Reshaping a minibinder against a DUF7226 domain

The surface our binder covers on its target, a DUF7226 domain-containing protein from the Terrabacteria group, is mostly helical, with aliphatic and aromatic side chains lying among polar and charged ones.

The target sequence: MISLMEILFEEDKTTEEIAEIMQFDLRQSDYYYNAGKYLCLFEKKDVADEEKTVKKISLSKLGKDTVKLRYKERQLKLVSFILEHEIFNRLFIKVYNSGELPTKEEIQNIMRKNNVCNDGQIVRRSSSVYSWLKCIFNLQNI

Our starting minibinder, 65 residues long: MSEKEKLKIKYLRKIRNLIDALDFFFDLQKAARPGSKLKDPEQREEVKETIKNLEKSIEEFKKLL

Predicted structure:
């Protein structure tokens, strides 16, 4: 995520340009774009390119202000944005109070109670939530 | 390793994890933008609960000495 923000701070890029620079396939490029959009850090805008318009991914104002921060403060800011989302806030408090990461089953139960997604997607989405939560607490050693 | 030694390690790790969590929370609270839930005064109740868990873990560790 941070490397992509640094690239976009220098210049807006198409999805294809991001895939080439980051050595991503298009699915990975879409994943990181959707993650950045979820955190209000990325936008798409139409840019004139010769005789046609292309879509470029750019940093939002929040994204630009965040990438300028020093390394440690930038990481803490990014975590704070994740924690503005209710599901991550509730899970953070649970880990914070217990000193232990929740199981995927515990995450699924909390997701059901908060109607985060339909029941058919809870198992798959809970794996992503667990991965984000694990990343958050790996950063506490900054 | 004896059962007593395993319990000592368990509570010592929990004490460390709870201290690290408090430090992380205050760092996040400082970094959060205005209006974030992390800056809400109601978060003081979560800090108090974490402190209670820390006190309990310290007392359990002392029983094993």
């Amino acid at each position: 995520m941070i490397s992509l923000m640094e690239i976009l701070f220098e210049e807006d890029k198409t999805t294809e340009e991001i895939a080439e620079i980051m050595q991503f396939d298009l699915r990975q490029s879409d994943y990181y774009y959707n993650a950045g959009k979820y955190l209000c850090l990325f936008e798409k805008k139409d840019v004139a390119d010769e005789e046609k318009t292309v879509k470029k991914i750019s940093l939002s104002k929040l994204g630009k202000d965040t990438v300028k921060l020093r390394y440690k403060e930038r990481q803490l800011k990014l975590v704070s944005f994740i924690l503005e989302h209710e599901i991550f806030n509730r899970l953070f408090i649970k880990v914070y109070n217990s000193g232990e990461l929740p199981t995927k089953e515990e995450i699924q139960n909390i997701m059901r109670k908060n109607n985060v997604c339909n029941d058919g997607q809870i198992v798959r989405r809970s794996s992503s939530v667990y991965s984000w939560l694990k990343c958050i607490f790996n950063l506490q050693n900054i | 390793m004896s059962e007593k030694e395993k319990l000592k390690i368990k509570y010592l790790r929990k004490i460390r994890n709870l201290i690290d969590a408090l430090d992380f929370f205050f760092d996040l609270q400082k970094a959060a933008r205005p209006g974030s839930k992390l800056k809400d005064p109601e978060q003081r109740e979560e800090v108090k609960e974490t402190i209670k868990n820390l006190e309990k873990s310290i007392e359990e560790f002392k029983k094993l000495l």

Every structure and binding effect here is computed, and none is measured. Each step mutates the template, meaning the best design so far. Mutated residues always belong to the binder, and the partners they touch belong to the target.

We begin with F24L+E46M. F24, in helix 1, rests against target L76, F92, I136, F137 and Q140; E46, in helix 2, touches I93 and hydrogen-bonds to N97. Does this pair weaken the modelled interaction?

Prediction: No, it is essentially unaffected, and the template stays. L24 keeps only F137 and Q140, while M46 trades the hydrogen bond for contact with Y96. A loss at one site may offset a gain at the other.

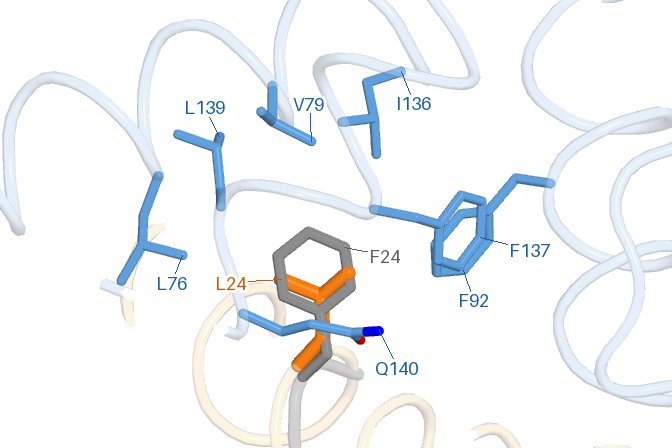
F24L, with the old side chain gray, the new one orange, and target residues including F92, F137 and Q140 blue. In every panel, a dashed line is a polar contact in that particular model; the text counts only contacts that most of the models share.

Binder A21, in helix 1, lies against target Y96, and E49, in helix 2, grazes N97. Is computed binding better after A21G+E49L, or not?

Prediction: Better, yes, and this becomes the template. G21 hardly reaches Y96, L49 settles against N97, and binder L18, D20 and R33 gain contacts. Less bulk beside Y96 or better packing on N97 could be responsible.

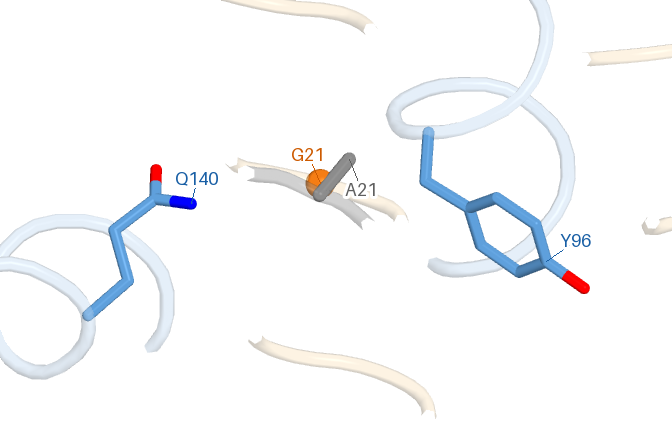
A21G beside target Y96 and Q140.

Binder E46 still touches I93 and hydrogen-bonds to N97. Is the E46I variant expected to bind more tightly than the template?

Prediction: Yes, more tightly, so we carry it forward. I46 gives up the hydrogen bond but meets target F92, I93 and Y96, a hydrophobic patch that plausibly suits its branched hydrocarbon side chain.

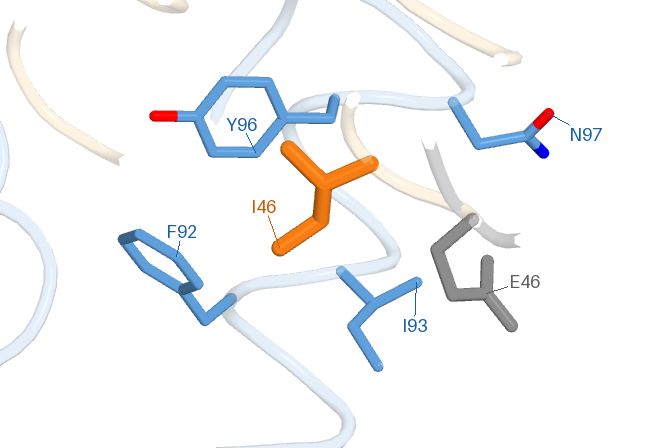
E46I among target F92, I93, Y96 and N97.

In helix 1, G21 makes a backbone hydrogen bond to target Y96, and L28 nestles against L76, V79 and F92. Might you tell me whether G21L+L28E makes a weaker binder in the model?

Prediction: Yes, a far weaker one. No reliable bound arrangement emerges, so we cannot read new contacts. Burying a charge among hydrophobic residues is probably costly, though L21 may contribute.

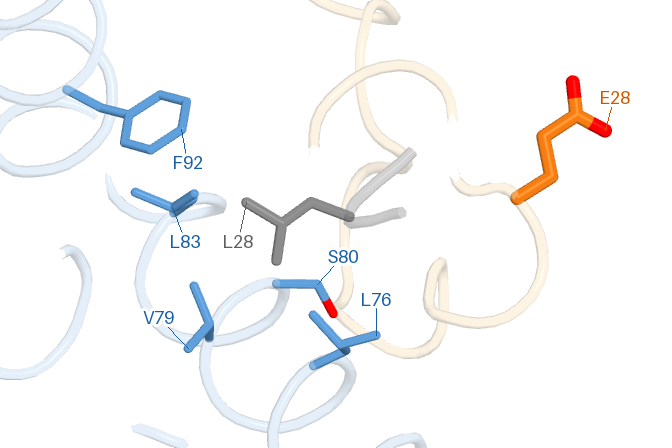
L28E, laid onto the earlier design's pose, near target L76, V79 and F92.

Binder loop residue L38 touches target S80 and L83, while Q43, in helix 2, hydrogen-bonds to N89. What verdict describes the computed effect of L38Y+Q43H?

Prediction: Decline. Y38 touches L83 and F92 and bonds to N89, but H43 has no lasting partner. Binder F24 loses F137 and binder L28 loses L76, suggesting that the pair disturbs the hydrophobic packing.

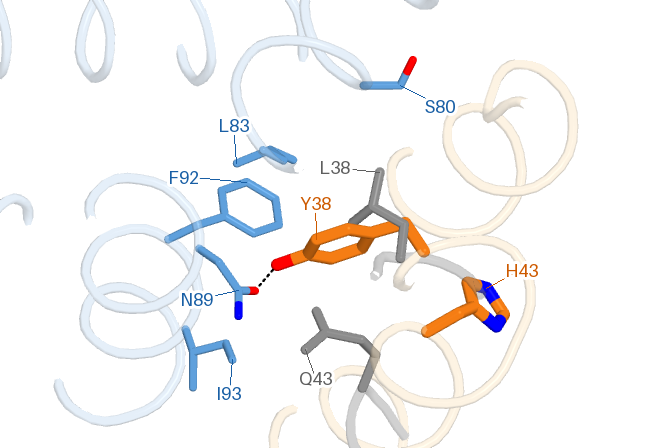
L38Y+Q43H near target S80, L83, N89 and F92.

In the template, L38 still touches S80 and L83, and L49 lies against Y96 and N97. Does L38Y+L49Q weaken the predicted interaction?

Prediction: Yes, greatly. The binder cannot be placed with confidence. Both variants containing Y38 fare poorly, hinting that the ring fits badly, but neither tests it alone.

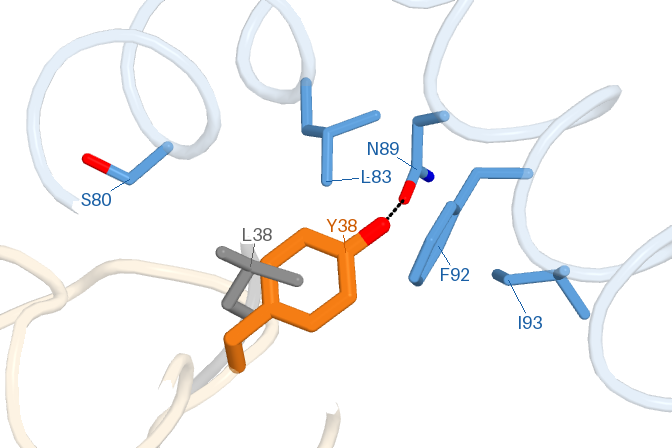
L38Y beside target S80, L83 and N89.

Binder F24 contacts target L76, F92, I136, F137, L139 and Q140, whereas T50, in helix 2, just brushes Y96. Is modelled binding better after F24M+T50W, or not?

Prediction: Not better; much worse, with no dependable pose. Flexible methionine may fill the ring's space poorly, or tryptophan may crowd Y96, but we have no contacts to decide by.

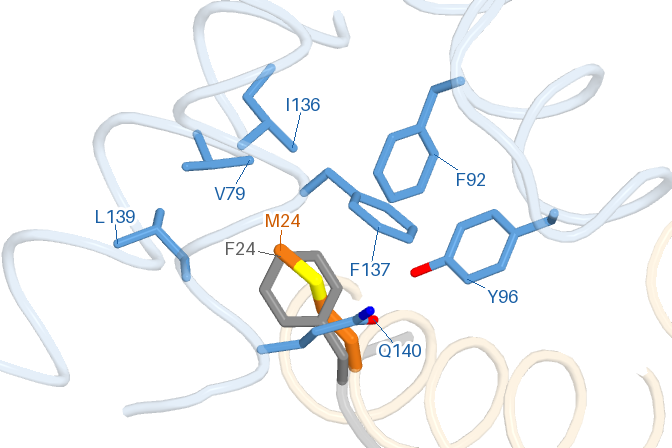
F24M among target F92, I136, F137 and Q140.

Binder L28 sits against L76, V79 and F92. Should we expect the L28F variant to bind more tightly than the template?

Prediction: No; binding is far weaker, and the bound arrangement is uncertain. Because this mutation comes alone, we learn that being hydrophobic is not enough here. The site probably cannot accommodate a larger, rigid ring.

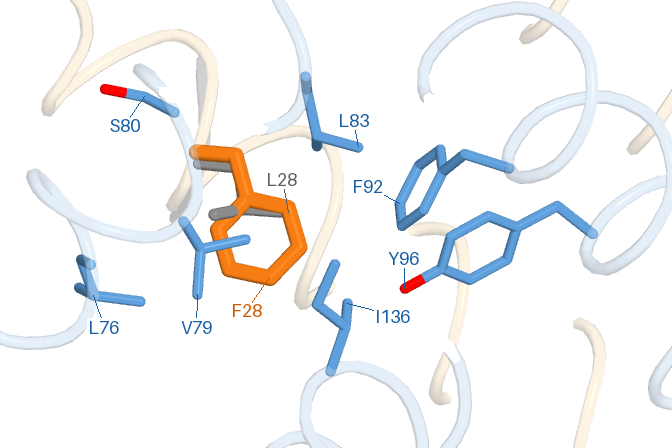
L28F among target L76, V79, L83 and F92.

Binder G21 has its backbone bond to Y96, and R33, in the loop, touches target F81 and forms a salt bridge with E84. I wonder, does G21L+R33H weaken computed binding?

Prediction: Yes, by a wide margin. L21 keeps the bond and packs against Y96 and F137, but H33 only skims K77 and E84. The lost salt bridge is a plausible cost, although bulk at position 21 may also hurt.

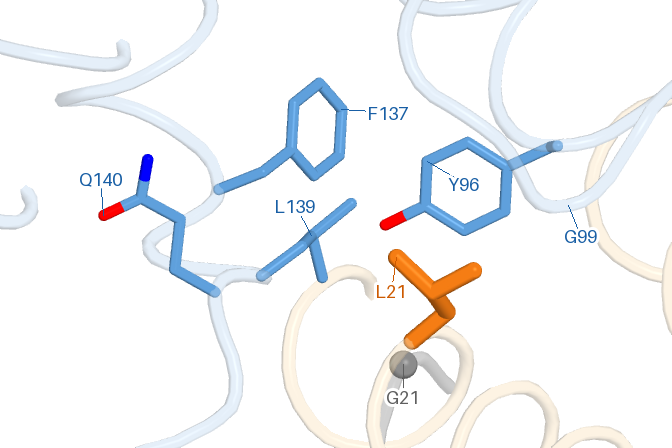
G21L near target Y96, F137 and Q140.

Binder I46 covers F92, I93 and Y96, while its helix 2 neighbour V47 has no consistent partner. What is the modelled consequence of I46E+V47H?

Prediction: Improvement. This is our new template. E46 regains N97, H47 packs against Y96 and hydrogen-bonds to it, and binder K14 forms a salt bridge with target E100. Only H47 distinguishes this design from the template before E46I, so histidine earns credit, probably because its polar ring offers tyrosine both packing and a bonding partner.

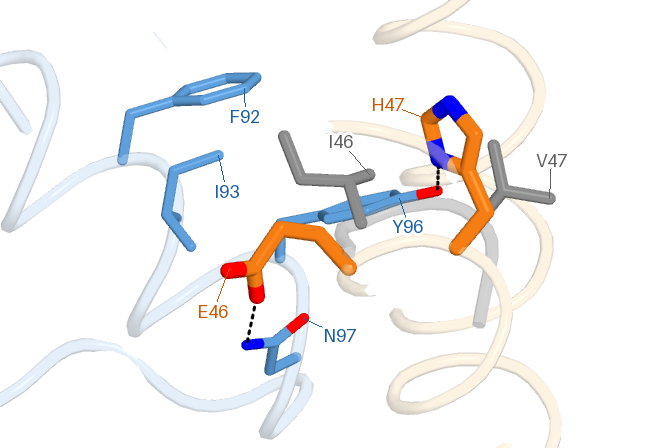
I46E+V47H beside target F92, I93, Y96 and N97.

Binder F24 and L28 share target L76 and F92, with F24 also reaching I136, F137 and Q140, and L28 reaching V79. Does F24I+L28N weaken the computed interaction?

Prediction: Yes, severely, and no trustworthy pose remains. Removing a ring while putting an amide on a hydrophobic surface likely undermines the shared packing.

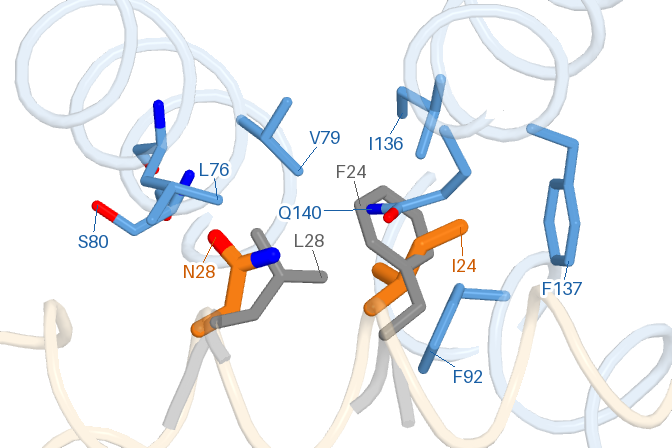
F24I+L28N facing target L76, V79, F92 and F137.

Binder E46 engages I93 and N97, and H47 engages Y96. Is predicted binding better after E46R+H47I, or not?

Prediction: No, it is far worse. R46 keeps I93, forms a salt bridge with E86 and bonds to N89, but I47 finds no stable contact, and binder K14 loses E100. The new polar contacts apparently cannot repay these losses.

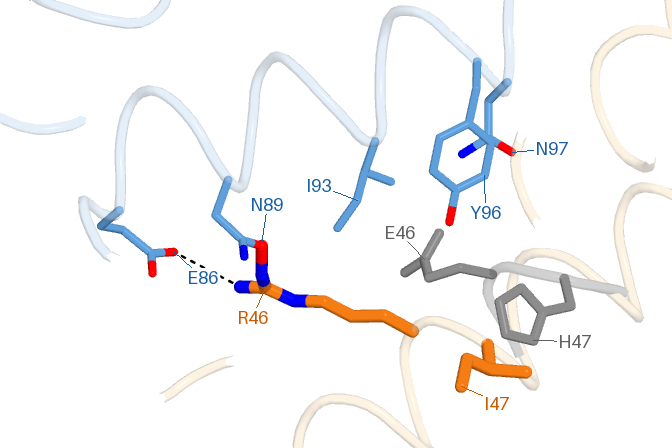
E46R+H47I near target E86, N89, I93 and Y96.

In helix 1, D20 lightly touches target Q140 and N141, and L28 holds its place on L76, V79 and F92. Does the D20T+L28D variant bind more tightly than the template in the model?

Prediction: No; binding is much weaker. The binder shifts, T20 meets F137, and D28 makes no sustained contact. Aspartate's preference for water over a hydrophobic site may drive the move.

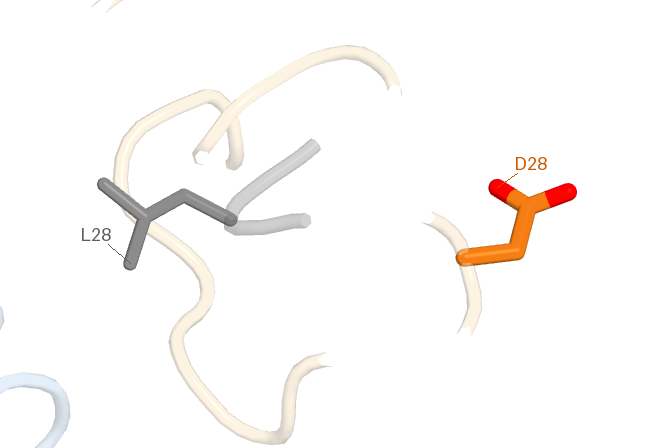
L28D, with the old binder laid onto the new pose and no target residue near enough to draw.

Binder A31, in helix 1, touches L76 and makes a backbone hydrogen bond to K77; L28 contacts L76, V79 and F92. Could you tell me whether L28I+A31Y is expected to give a weaker binder?

Prediction: Yes, a much weaker one. I28 exchanges L76 for S80 and L83, and Y31 touches E73 and L76 without the K77 bond. Altered branching or added bulk may seat the helix less well.

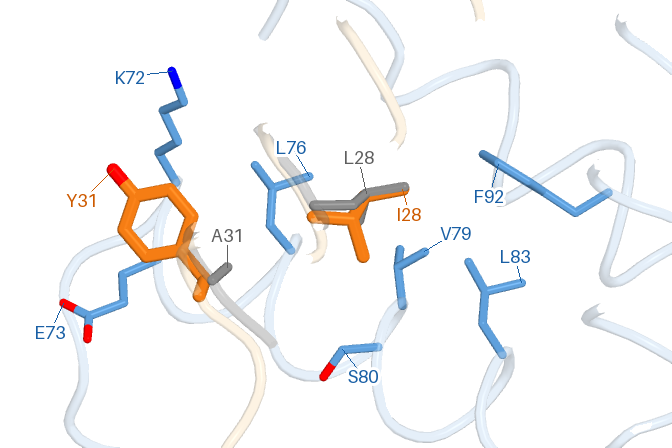
L28I+A31Y beside target E73, L76, V79 and F92.

Binder E46 touches I93 and bonds to N97, which L49 also leans on. Which verdict describes the computed effect of E46I+L49E?

Prediction: None. The two designs fare about equally, and the template stays. I46 contacts I93 and Y96, and E49 still lies against N97. Since E46I helped earlier, losing L49 may cancel its benefit, or it may add little once H47 engages Y96.

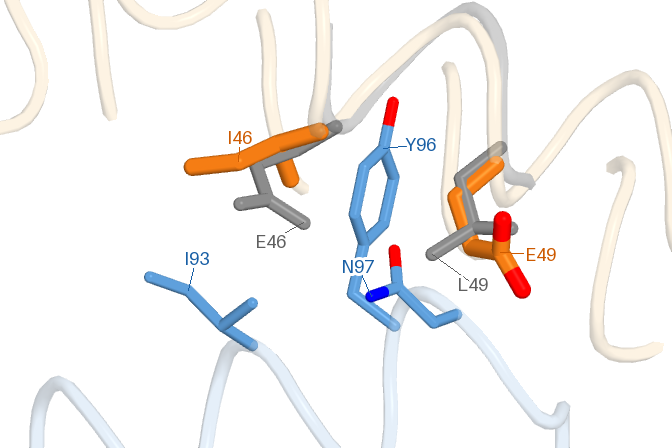
E46I+L49E near target I93, Y96 and N97.

Binder D20 scarcely reaches Q140 and N141, while T50 now touches Y96 and hydrogen-bonds to its backbone and to N97. Does D20S+T50V weaken the modelled interaction?

Prediction: No, it tightens, and both mutations enter the template. S20 touches and hydrogen-bonds to Q140, V50 packs against Y96 and N97, and binder N17 gains Q140 and I142. A small hydroxyl may suit Q140, and valine preserves threonine's shape with less polarity to bury, but we cannot divide the credit.

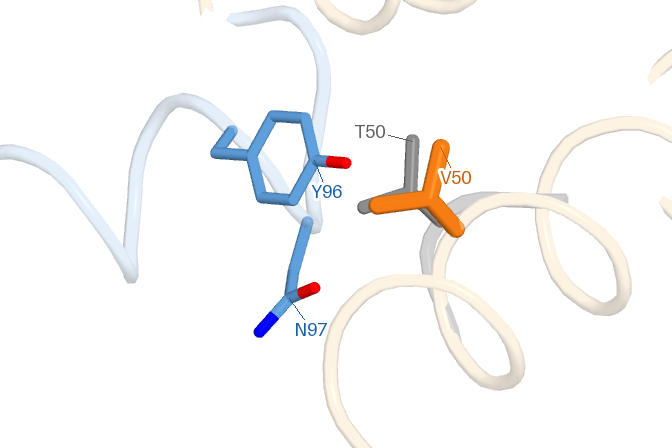
T50V beside target Y96 and N97.

Binder D27, in helix 1, rests on L76, and N53, in helix 2, hydrogen-bonds to the backbone of N97. Is computed binding better after D27Q+N53L, or not?

Prediction: Not better; far worse. Q27 keeps L76 and bonds to K72, but L53 only grazes N97 and S98, and binder N17 loses Q140 and I142. Leucine's side chain cannot replace the asparagine's hydrogen bond, which may explain part of the drop.

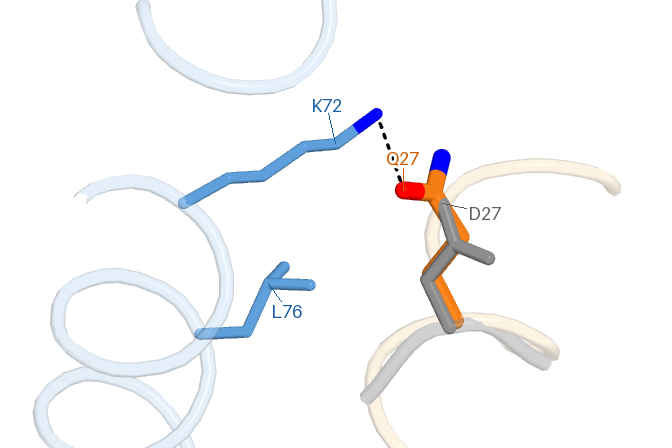
D27Q beside target K72 and L76.

The best design therefore carries D20S+A21G+V47H+E49L+T50V. It is predicted to bind far better than the start, with a confidently modelled interface.

Its sequence: MSEKEKLKIKYLRKIRNLISGLDFFFDLQKAARPGSKLKDPEQREEHKLVIKNLEKSIEEFKKLL

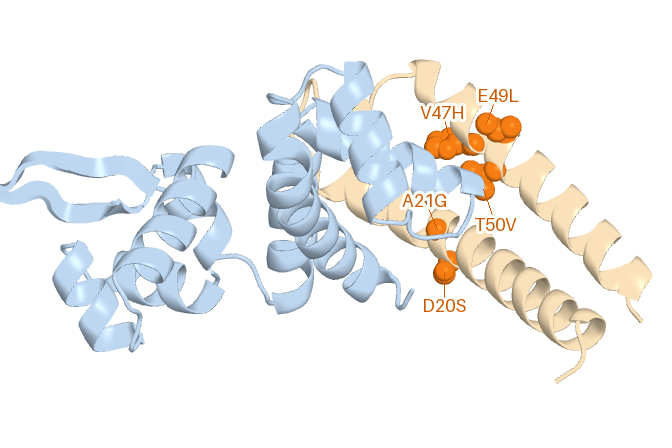
The final complex, with the target pale blue, the binder pale orange, and side chains that differ from the start as orange spheres.

So what does this target want? The predictions favor a hydrophobic centre, with binder F24 spanning target L76, F92, I136 and F137, and binder L28 fitted against L76, V79 and F92. Every variant replacing L28 fares far worse, although only phenylalanine is tested alone. In the binder's loop, they favor keeping R33 for target E84 and L38 for S80 and L83.

Around target Y96 and N97, the predictions favor histidine at binder position 47, aliphatic side chains at 49 and 50, glutamate or isoleucine at 46, and a hydrogen-bonding asparagine at 53. Near target Q140, they favor small residues, serine at 20 and glycine at 21. They argue against charge, polarity or a different shape at binder position 28, and against extra bulk at 21, 31, 38 and 50, though most of those warnings rest on paired mutations.